# Substitutions in an antibody Fv against a DUF2188 domain-containing protein

The target is a bacterial DUF2188 domain-containing protein.

Target sequence: MPKRVTYDVQRAKEQGGWDVVKERGSTVSHHNTKEPAIESAVRRAKQESLGEVRIKGLDGKIQDERTYGKDPYPPKG

Starting Fv, with heavy (H:) and light (L:) chains each numbered sequentially: VH: QVHLVQSGAEVKKPGASVKVSCKASGYTLSLGNIHWVRQAPGQRLEWMGWIGAYFGSTRYSQKFQDRVTITRDTSASTAYMELSSLRSEDTAVYYCALSTDYLESTSIHIWGQGTMVTVSS VL: DIVMTQSPDSLAVSLGERATINCKSSQNLFDSNNGKNYLAWYQQKPGQPPKLLFYWASTRESGVPDRFSGSGSGTDFTLTISSLQAEDVAVYYCHQYRYIPETFGGGTKVEIK

Predicted structure:
């Protein structure tokens, strides 16, 4: 069964800019501005069988989310 | 610099629907979430839901989930809130409001002027 | 849903005296990952939308006079007006923005005695 792979777009607090962070840990790319970070996260999530992008604000609160791919047990509605 | 301008007051009968618009000017709406918050006369502020800036995902308060629809037209820099099956207790001022990720905090920062919706038979 | 309880419901204070407004959250608003409390304060005057005073419990929004201060952490928060002015007559709301649905307190009406 495919497992959900999540890419978080979040502020890089010490260096500035925006990180794309995979599955609670590893930074997979760094960008000076948020829009390229989102594009990178979306590209990566689309390559997963079930990928998710979560977009965080400067304070780390999730502000938006989108899931890509085929969920074998899709939620109803 | 950013202004949220809402559509005008509405008078509706029970059972009808209302759709309130919220146009942002002076700034790009893709920079934050649009919230809808209502306030009945003399009552507290009540959060109804939001729509996300980037993907347009929505989150709703459970109280309104089956009657509210929040939408966004990014090309017009306009968000909408539609509330269906109106009742007299839905009489309130409806605000749109913005939380932006340019600020340190994702708290609601900018408010529209409010739209009075009166539901009476 | 997270219940935000304000006290008192109304408060009459003489000009130049201290006004103290309390807000209690049914859940912890402190996030240990960023060290912030997701609590905001708003001022609302008749016929106007709310105006942000503080976010992260104690961080002052630009343009808010020094006589206002926000404090507290976790579940207990306080808004203080150290020397009440005539223009401070308003209803004050606390607001939690950590959890969905976001919720507001019942408001505290501040009047001149």

All structures and binding changes here are a model's predictions, not measurements.

## Mutant 1: H:Leu31Ile, H:Phe55Pro, H:Thr106Val

With H:Leu31Ile, H:Phe55Pro and H:Thr106Val, predicted binding is far weaker than for the starting parent sequence. In the parent, H:Phe55 lies against target Ile38, Val42, Val53 and Ile55, while its backbone hydrogen-bonds to target Asp64 and Arg66. Proline lacks both the aromatic ring and the backbone NH, and valine lacks the hydroxyl that H:Thr106 offers target Asp59. Either loss could matter, but the mutant has no reliable structure to check.

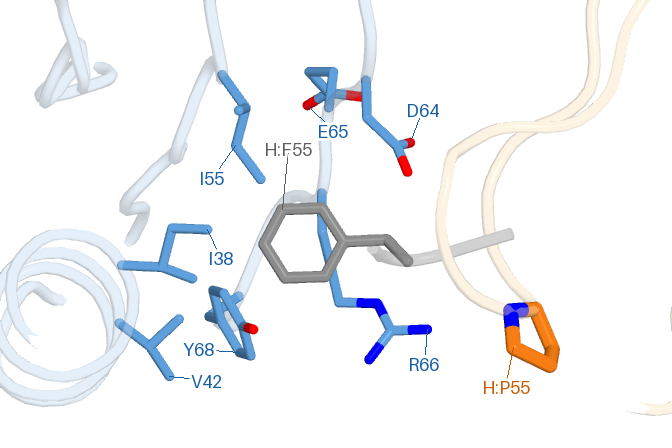
H:Phe55Pro laid onto the parent's pose, with the old side chain gray, the new one orange, and target residues including Ile38, Val42 and Asp64 blue. Here and below, any dashes link polar atoms that lie close in one sampled model; the text follows the consensus of the predictions, so the two can differ.

## Mutant 2: H:Phe55Val, L:Tyr97Leu

The mutant carrying H:Phe55Val and L:Tyr97Leu is much less likely to bind, by the model, and cannot be placed with confidence. Valine is hydrophobic but may be too short to cover the surface under H:Phe55. L:Tyr97 bonds to target Lys61 through its backbone, which leucine could in principle still do.

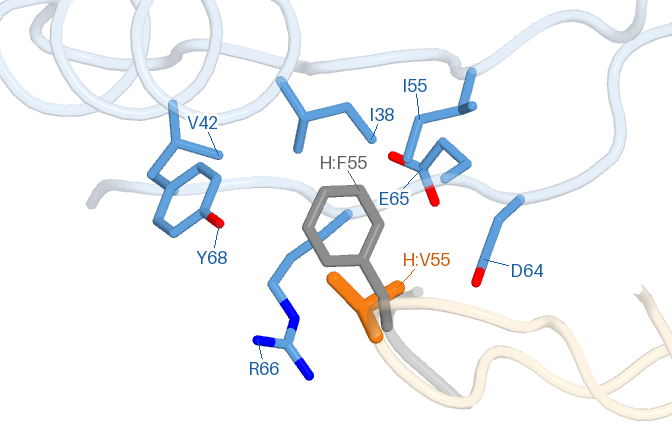
H:Phe55Val overlaid on the parent's pose, near target Ile38, Val42 and Ile55.

## Mutant 3: H:Asn33Tyr, H:Tyr102Trp

The predicted effect of H:Asn33Tyr with H:Tyr102Trp is strongly negative. H:Asn33 hydrogen-bonds to the backbone of target Gln63, whereas H:Tyr102 only grazes target Leu58. A bulky ring may not fit where the small amide sits, although no dependable complex emerges to show this.

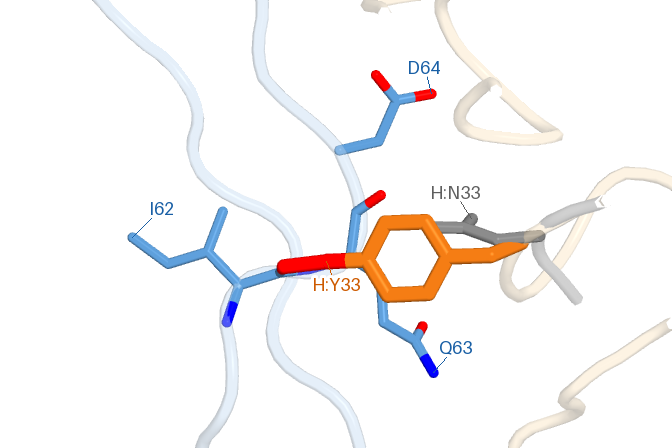
H:Asn33Tyr beside target Ile62, Gln63 and Asp64.

## Mutant 4: H:Trp50His, H:Phe55Glu, L:Tyr97Asp

Combining H:Trp50His, H:Phe55Glu and L:Tyr97Asp makes predicted binding far weaker. The parent's H:Trp50 rests against target Lys61, and histidine offers less surface. Glutamate at H:55 would bring a charge onto hydrophobic target side chains, probably at a high cost in lost hydration. The new contacts are uncertain.

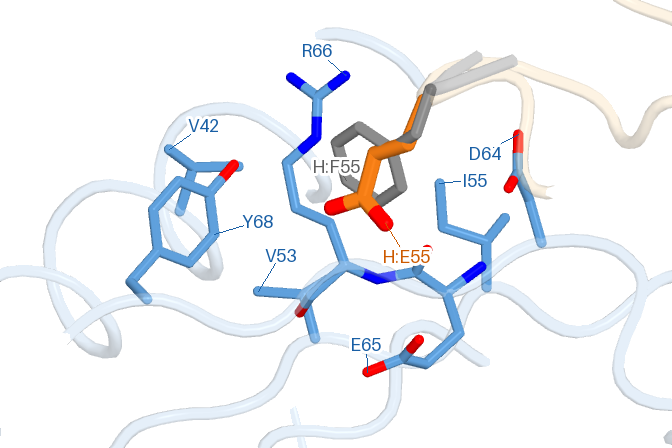
H:Phe55Glu superimposed on the parent's pose, with target Val42, Val53 and Ile55.

## Mutant 5: H:Asn33Ala, H:Phe55Val

An Fv with H:Asn33Ala and H:Phe55Val is predicted to bind much more weakly. Alanine removes the amide that bonds to target Gln63, and valine shrinks the hydrophobic side chain in CDR-H2. The model settles on no binding arrangement, and the two effects cannot be separated.

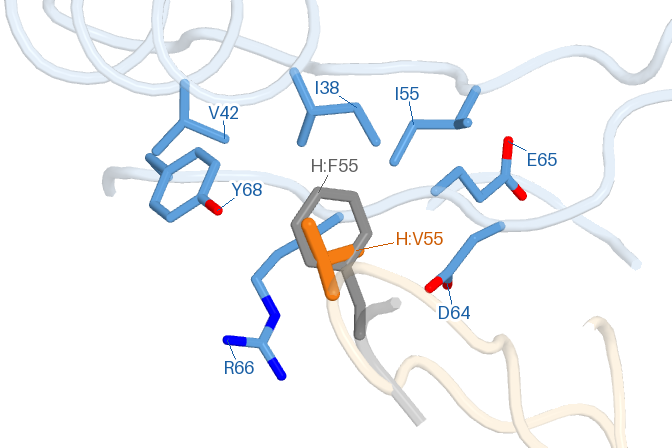
H:Phe55Val with target Ile38, Val42, Ile55 and Arg66.

## Mutant 6: H:Leu31His, H:Tyr54Trp, H:Phe55Lys

Together, H:Leu31His, H:Tyr54Trp and H:Phe55Lys have a large negative predicted effect. H:Leu31 has no consistent contact in the parent, but H:Tyr54 leans on target Lys34, Ile38 and Ile55. Enlarging that ring while placing a charge next door plausibly disrupts the packing, though the mutant's placement is unresolved.

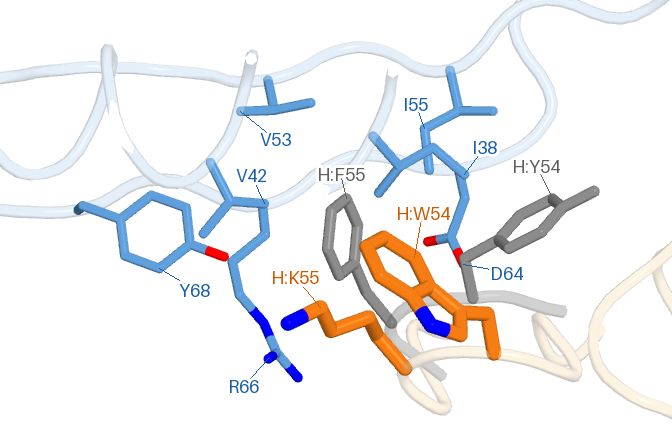
H:Phe55Lys and H:Tyr54Trp laid onto the parent's pose, near target Ile38, Val42 and Ile55.

## Mutant 7: L:Asn34Gly, L:Tyr38Ile

L:Asn34Gly and L:Tyr38Ile leave predicted binding about the same, and the parent sequence stays. Both original CDR-L1 residues hydrogen-bond to the backbone of target Asp59. Glycine only brushes this loop, while isoleucine still touches target Asp59 but loses the bond and the contact with target Lys61. A new hydrogen bond from L:Trp56 to target Asp59 may compensate.

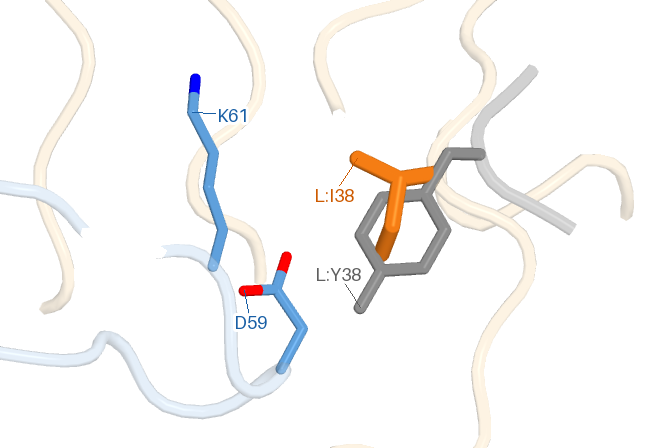
L:Tyr38Ile beside target Asp59 and Lys61.

## Mutant 8: H:Phe55Glu, H:Tyr102Leu

By the model, H:Phe55Glu plus H:Tyr102Leu makes the Fv far less likely to bind. No trustworthy complex is obtained. Since H:Tyr102 is peripheral in the parent, exchanging the well-packed H:Phe55 ring for a carboxylate is the likelier cause.

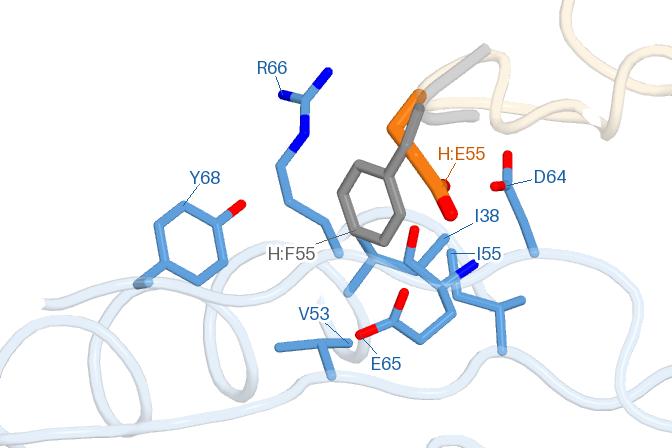
H:Phe55Glu overlaid on the parent's pose, with target Ile38, Val53 and Ile55.

## Mutant 9: H:Thr106Ser, L:Trp56Gln

With H:Thr106Ser and L:Trp56Gln, predicted binding is stronger, and this mutant becomes the parent sequence. Serine keeps threonine's backbone and side-chain hydrogen bonds to target Asp59 and its contact with target Lys61, but gives up packing against target Asp59 and Gln63. Glutamine at L:56, like the tryptophan before it, hardly reaches target Asp59.

Elsewhere, L:Asn34 trades its bond to target Asp59 for contact with target Gly60, H:Trp50 leaves target Lys61, and H:Ala53 loses its backbone bond to target Asp64. These changes do not readily explain the gain.

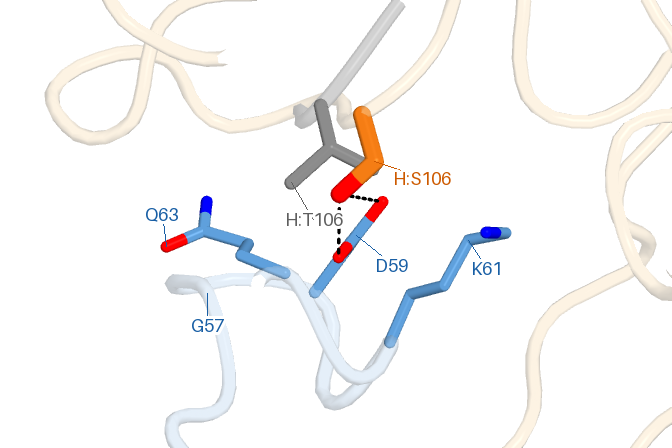
H:Thr106Ser among target Gly57, Asp59, Lys61 and Gln63.

## Mutant 10: H:Asn33Gln, L:Gln56Trp, L:Tyr97Ser

The mutant with H:Asn33Gln, L:Gln56Trp and L:Tyr97Ser is predicted to bind more tightly, so all three substitutions are carried forward. The longer H:Gln33 keeps the bond to the backbone of target Gln63 and also packs against that residue, as H:Trp50 now does. The restored L:Trp56 lies against target Asp59 and hydrogen-bonds to it.

In CDR-L3, L:Ser97 retains the backbone bond to target Lys61 and replaces ring packing with a side-chain hydrogen bond, a natural pairing of hydroxyl and ammonium groups. Any of the three substitutions could contribute.

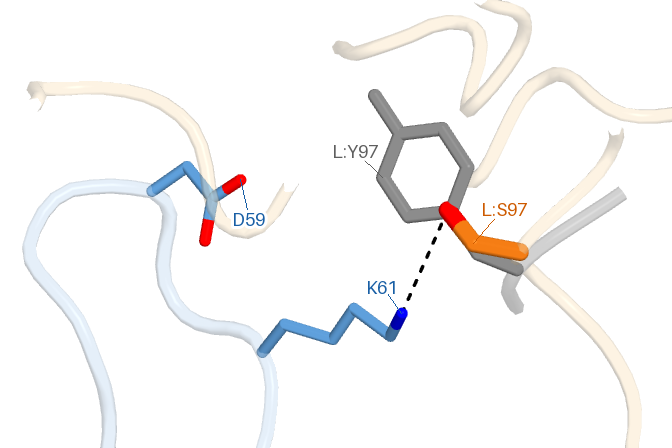
L:Tyr97Ser next to target Asp59 and Lys61.

## Mutant 11: H:Glu104Asp, L:Ser97Trp

For H:Glu104Asp with L:Ser97Trp, the predicted effect is negative. Either acid at H:104 only skims target Leu58 and Asp59. Tryptophan at L:97 rests on target Lys61 and keeps the backbone bond, but serine's side-chain bond disappears. Nearby contacts go too, including the bond from L:Trp56 to target Asp59, suggesting that the large ring may unsettle the fit around this loop.

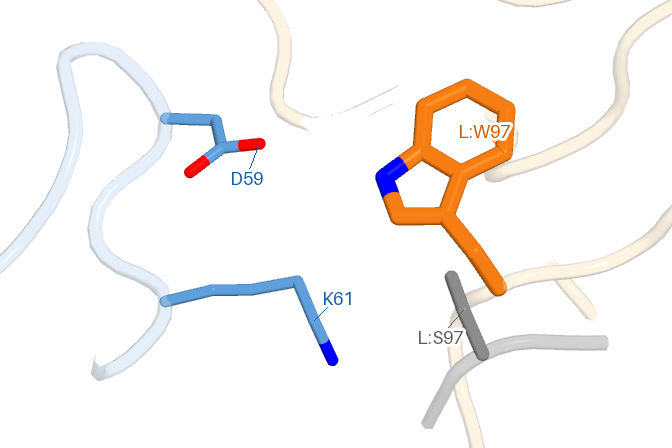
L:Ser97Trp next to target Asp59 and Lys61.

## Mutant 12: H:Phe55Val, H:Ser57Arg

H:Phe55Val and H:Ser57Arg give much weaker predicted binding than the parent sequence. In the parent, H:Ser57 hydrogen-bonds to target Asp64 and the backbone of target Glu65. Arginine might seem suited to these acidic neighbours, but in a mutant that also lacks the H:Phe55 ring, the model finds no convincing fit.

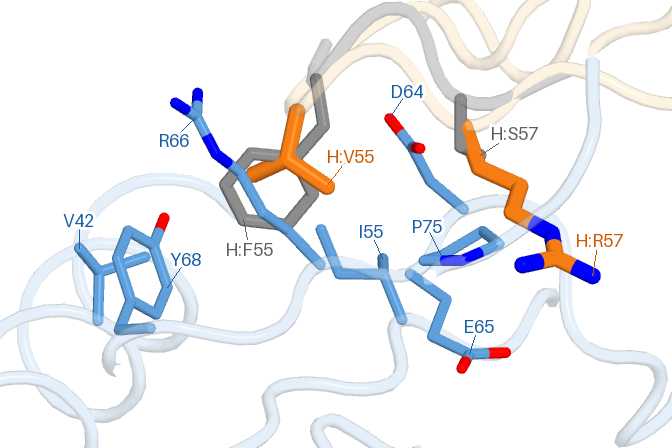
H:Phe55Val and H:Ser57Arg with target Val42, Ile55, Asp64 and Glu65.

## Mutant 13: H:Gln33Leu, H:Leu103Tyr, H:Ser106Arg

After H:Gln33Leu, H:Leu103Tyr and H:Ser106Arg, the Fv is far less likely to bind, by the model. H:Leu103 is marginal in the parent, but the other two positions supply side-chain hydrogen bonds. Leucine cannot reproduce the bond to target Gln63, and arginine may be too long for serine's place beside target Asp59, with target Lys61 close enough to repel it. The predicted complex is too uncertain to confirm either idea.

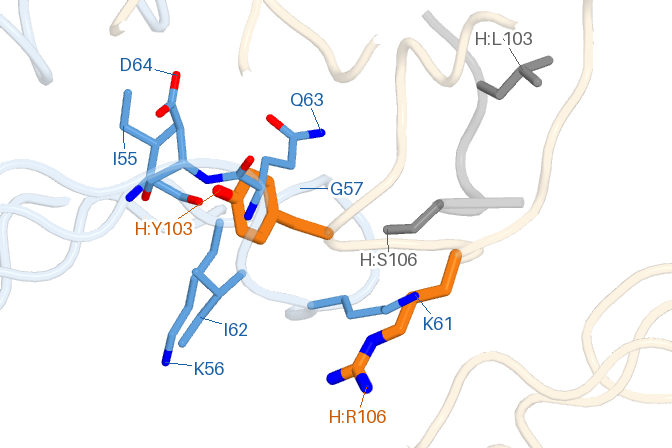
H:Ser106Arg and H:Leu103Tyr superimposed on the parent's pose, near target Gly57, Lys61 and Gln63.

## Mutant 14: H:Gly32His, H:Arg59Asn

The pair H:Gly32His and H:Arg59Asn has a strongly negative predicted effect. Histidine loses glycine's faint contact with target Gln63, while asparagine just reaches target Glu65, where arginine had no stable partner. H:Gln33 and H:Trp50 stop packing against target Gln63, and L:Trp56 loses its bond to target Asp59. However, H:Ala53 gains backbone bonds and H:Tyr54 gains packing, so the contacts do not explain the size of the drop.

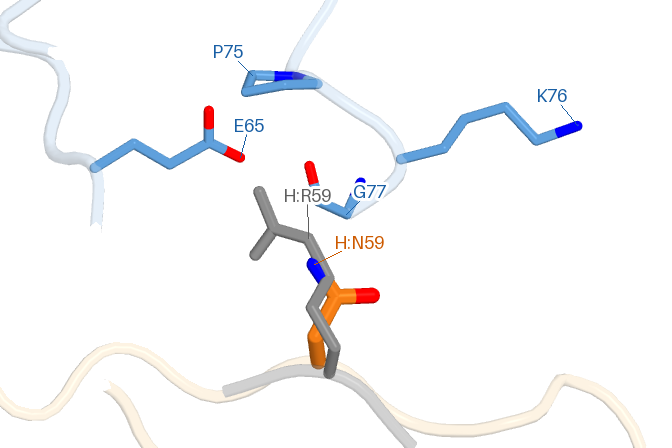
H:Arg59Asn with target Glu65, Pro75, Lys76 and Gly77.

## Mutant 15: H:Ala53Leu, H:Ser57Tyr

Introducing H:Ala53Leu and H:Ser57Tyr makes predicted binding stronger, and both enter the parent sequence. H:Ala53 scarcely meets target Asp64, whereas H:Leu53 bonds to it through its backbone. Tyrosine at H:57 gives up serine's side-chain hydrogen bonds but keeps the backbone bond to target Asp64 and the packing against target Glu65. The larger residues may seat CDR-H2 better along this strand, though neither is tested alone.

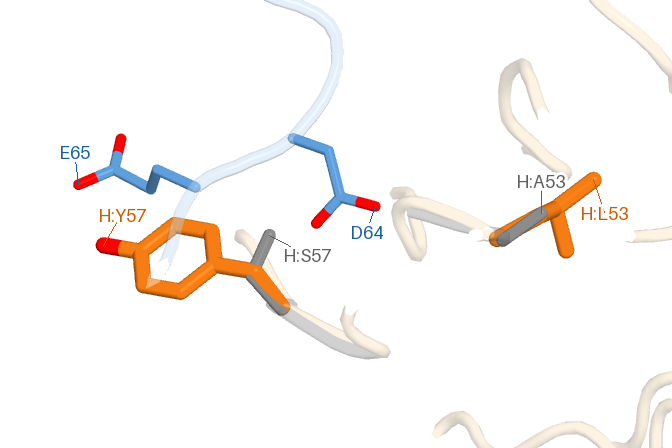
H:Ser57Tyr and H:Ala53Leu beside target Asp64 and Glu65.

## Mutant 16: H:Phe55Glu, H:Asp101Asn

With H:Phe55Glu and H:Asp101Asn, the Fv is predicted to bind far more weakly. H:Asp101 forms a salt bridge with target Lys34 in the starting design but makes only glancing contacts in the current parent. The charge at H:55 is therefore the more plausible cause, although the mutant cannot be positioned reliably.

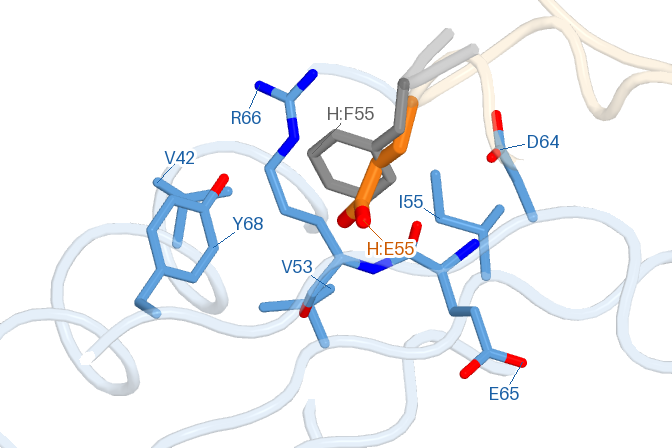
H:Phe55Glu laid onto the parent's pose, near target Val42, Val53, Ile55 and Asp64.

## The final design

Mutant 15 is the best design, with far stronger predicted binding than the start and a confidently modelled interface. It carries H:Asn33Gln, H:Ala53Leu, H:Ser57Tyr, H:Thr106Ser and L:Tyr97Ser, with L:56 back at its original tryptophan.

Final sequence: VH: QVHLVQSGAEVKKPGASVKVSCKASGYTLSLGQIHWVRQAPGQRLEWMGWIGLYFGYTRYSQKFQDRVTITRDTSASTAYMELSSLRSEDTAVYYCALSTDYLESSSIHIWGQGTMVTVSS VL: DIVMTQSPDSLAVSLGERATINCKSSQNLFDSNNGKNYLAWYQQKPGQPPKLLFYWASTRESGVPDRFSGSGSGTDFTLTISSLQAEDVAVYYCHQSRYIPETFGGGTKVEIK

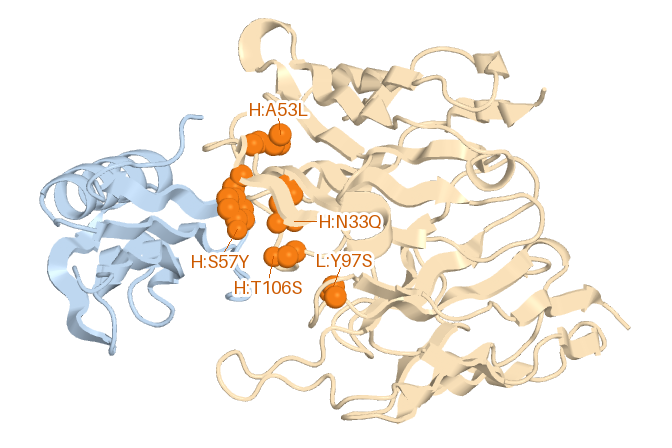
The whole final complex, with the target pale blue, the binder pale orange and side chains that differ from the start as orange spheres.

## What this target wants from a binder

The predictions favor aromatic residues on the hydrophobic surface formed by the target's helix and strands: H:Tyr54 against target Ile38 and Ile55, and H:Phe55 against target Val42, Val53 and Ile55. The surrounding CDR-H2 backbone bonds to target Asp64, with leucine at H:53 and tyrosine at H:57 favored as a pair.

Around the target's Asp59 to Gln63 segment, they favor neutral hydrogen-bonding side chains. These are an amide at H:33 for the backbone of target Gln63, small hydroxyl residues at H:106 and L:97 for target Asp59 and Lys61 respectively, and tryptophan at L:56 beside target Asp59. Positions L:34 and L:38 appear more tolerant.

Above all, the predictions argue against replacing H:Phe55, since every mutant with proline, valine, glutamate or lysine there fares far worse. They also disfavor mutants that remove the H:33 amide or H:106 hydroxyl, put tryptophan at L:97, or combine H:Gly32His with H:Arg59Asn. Because every mutant changes several residues, each single-position preference remains an inference.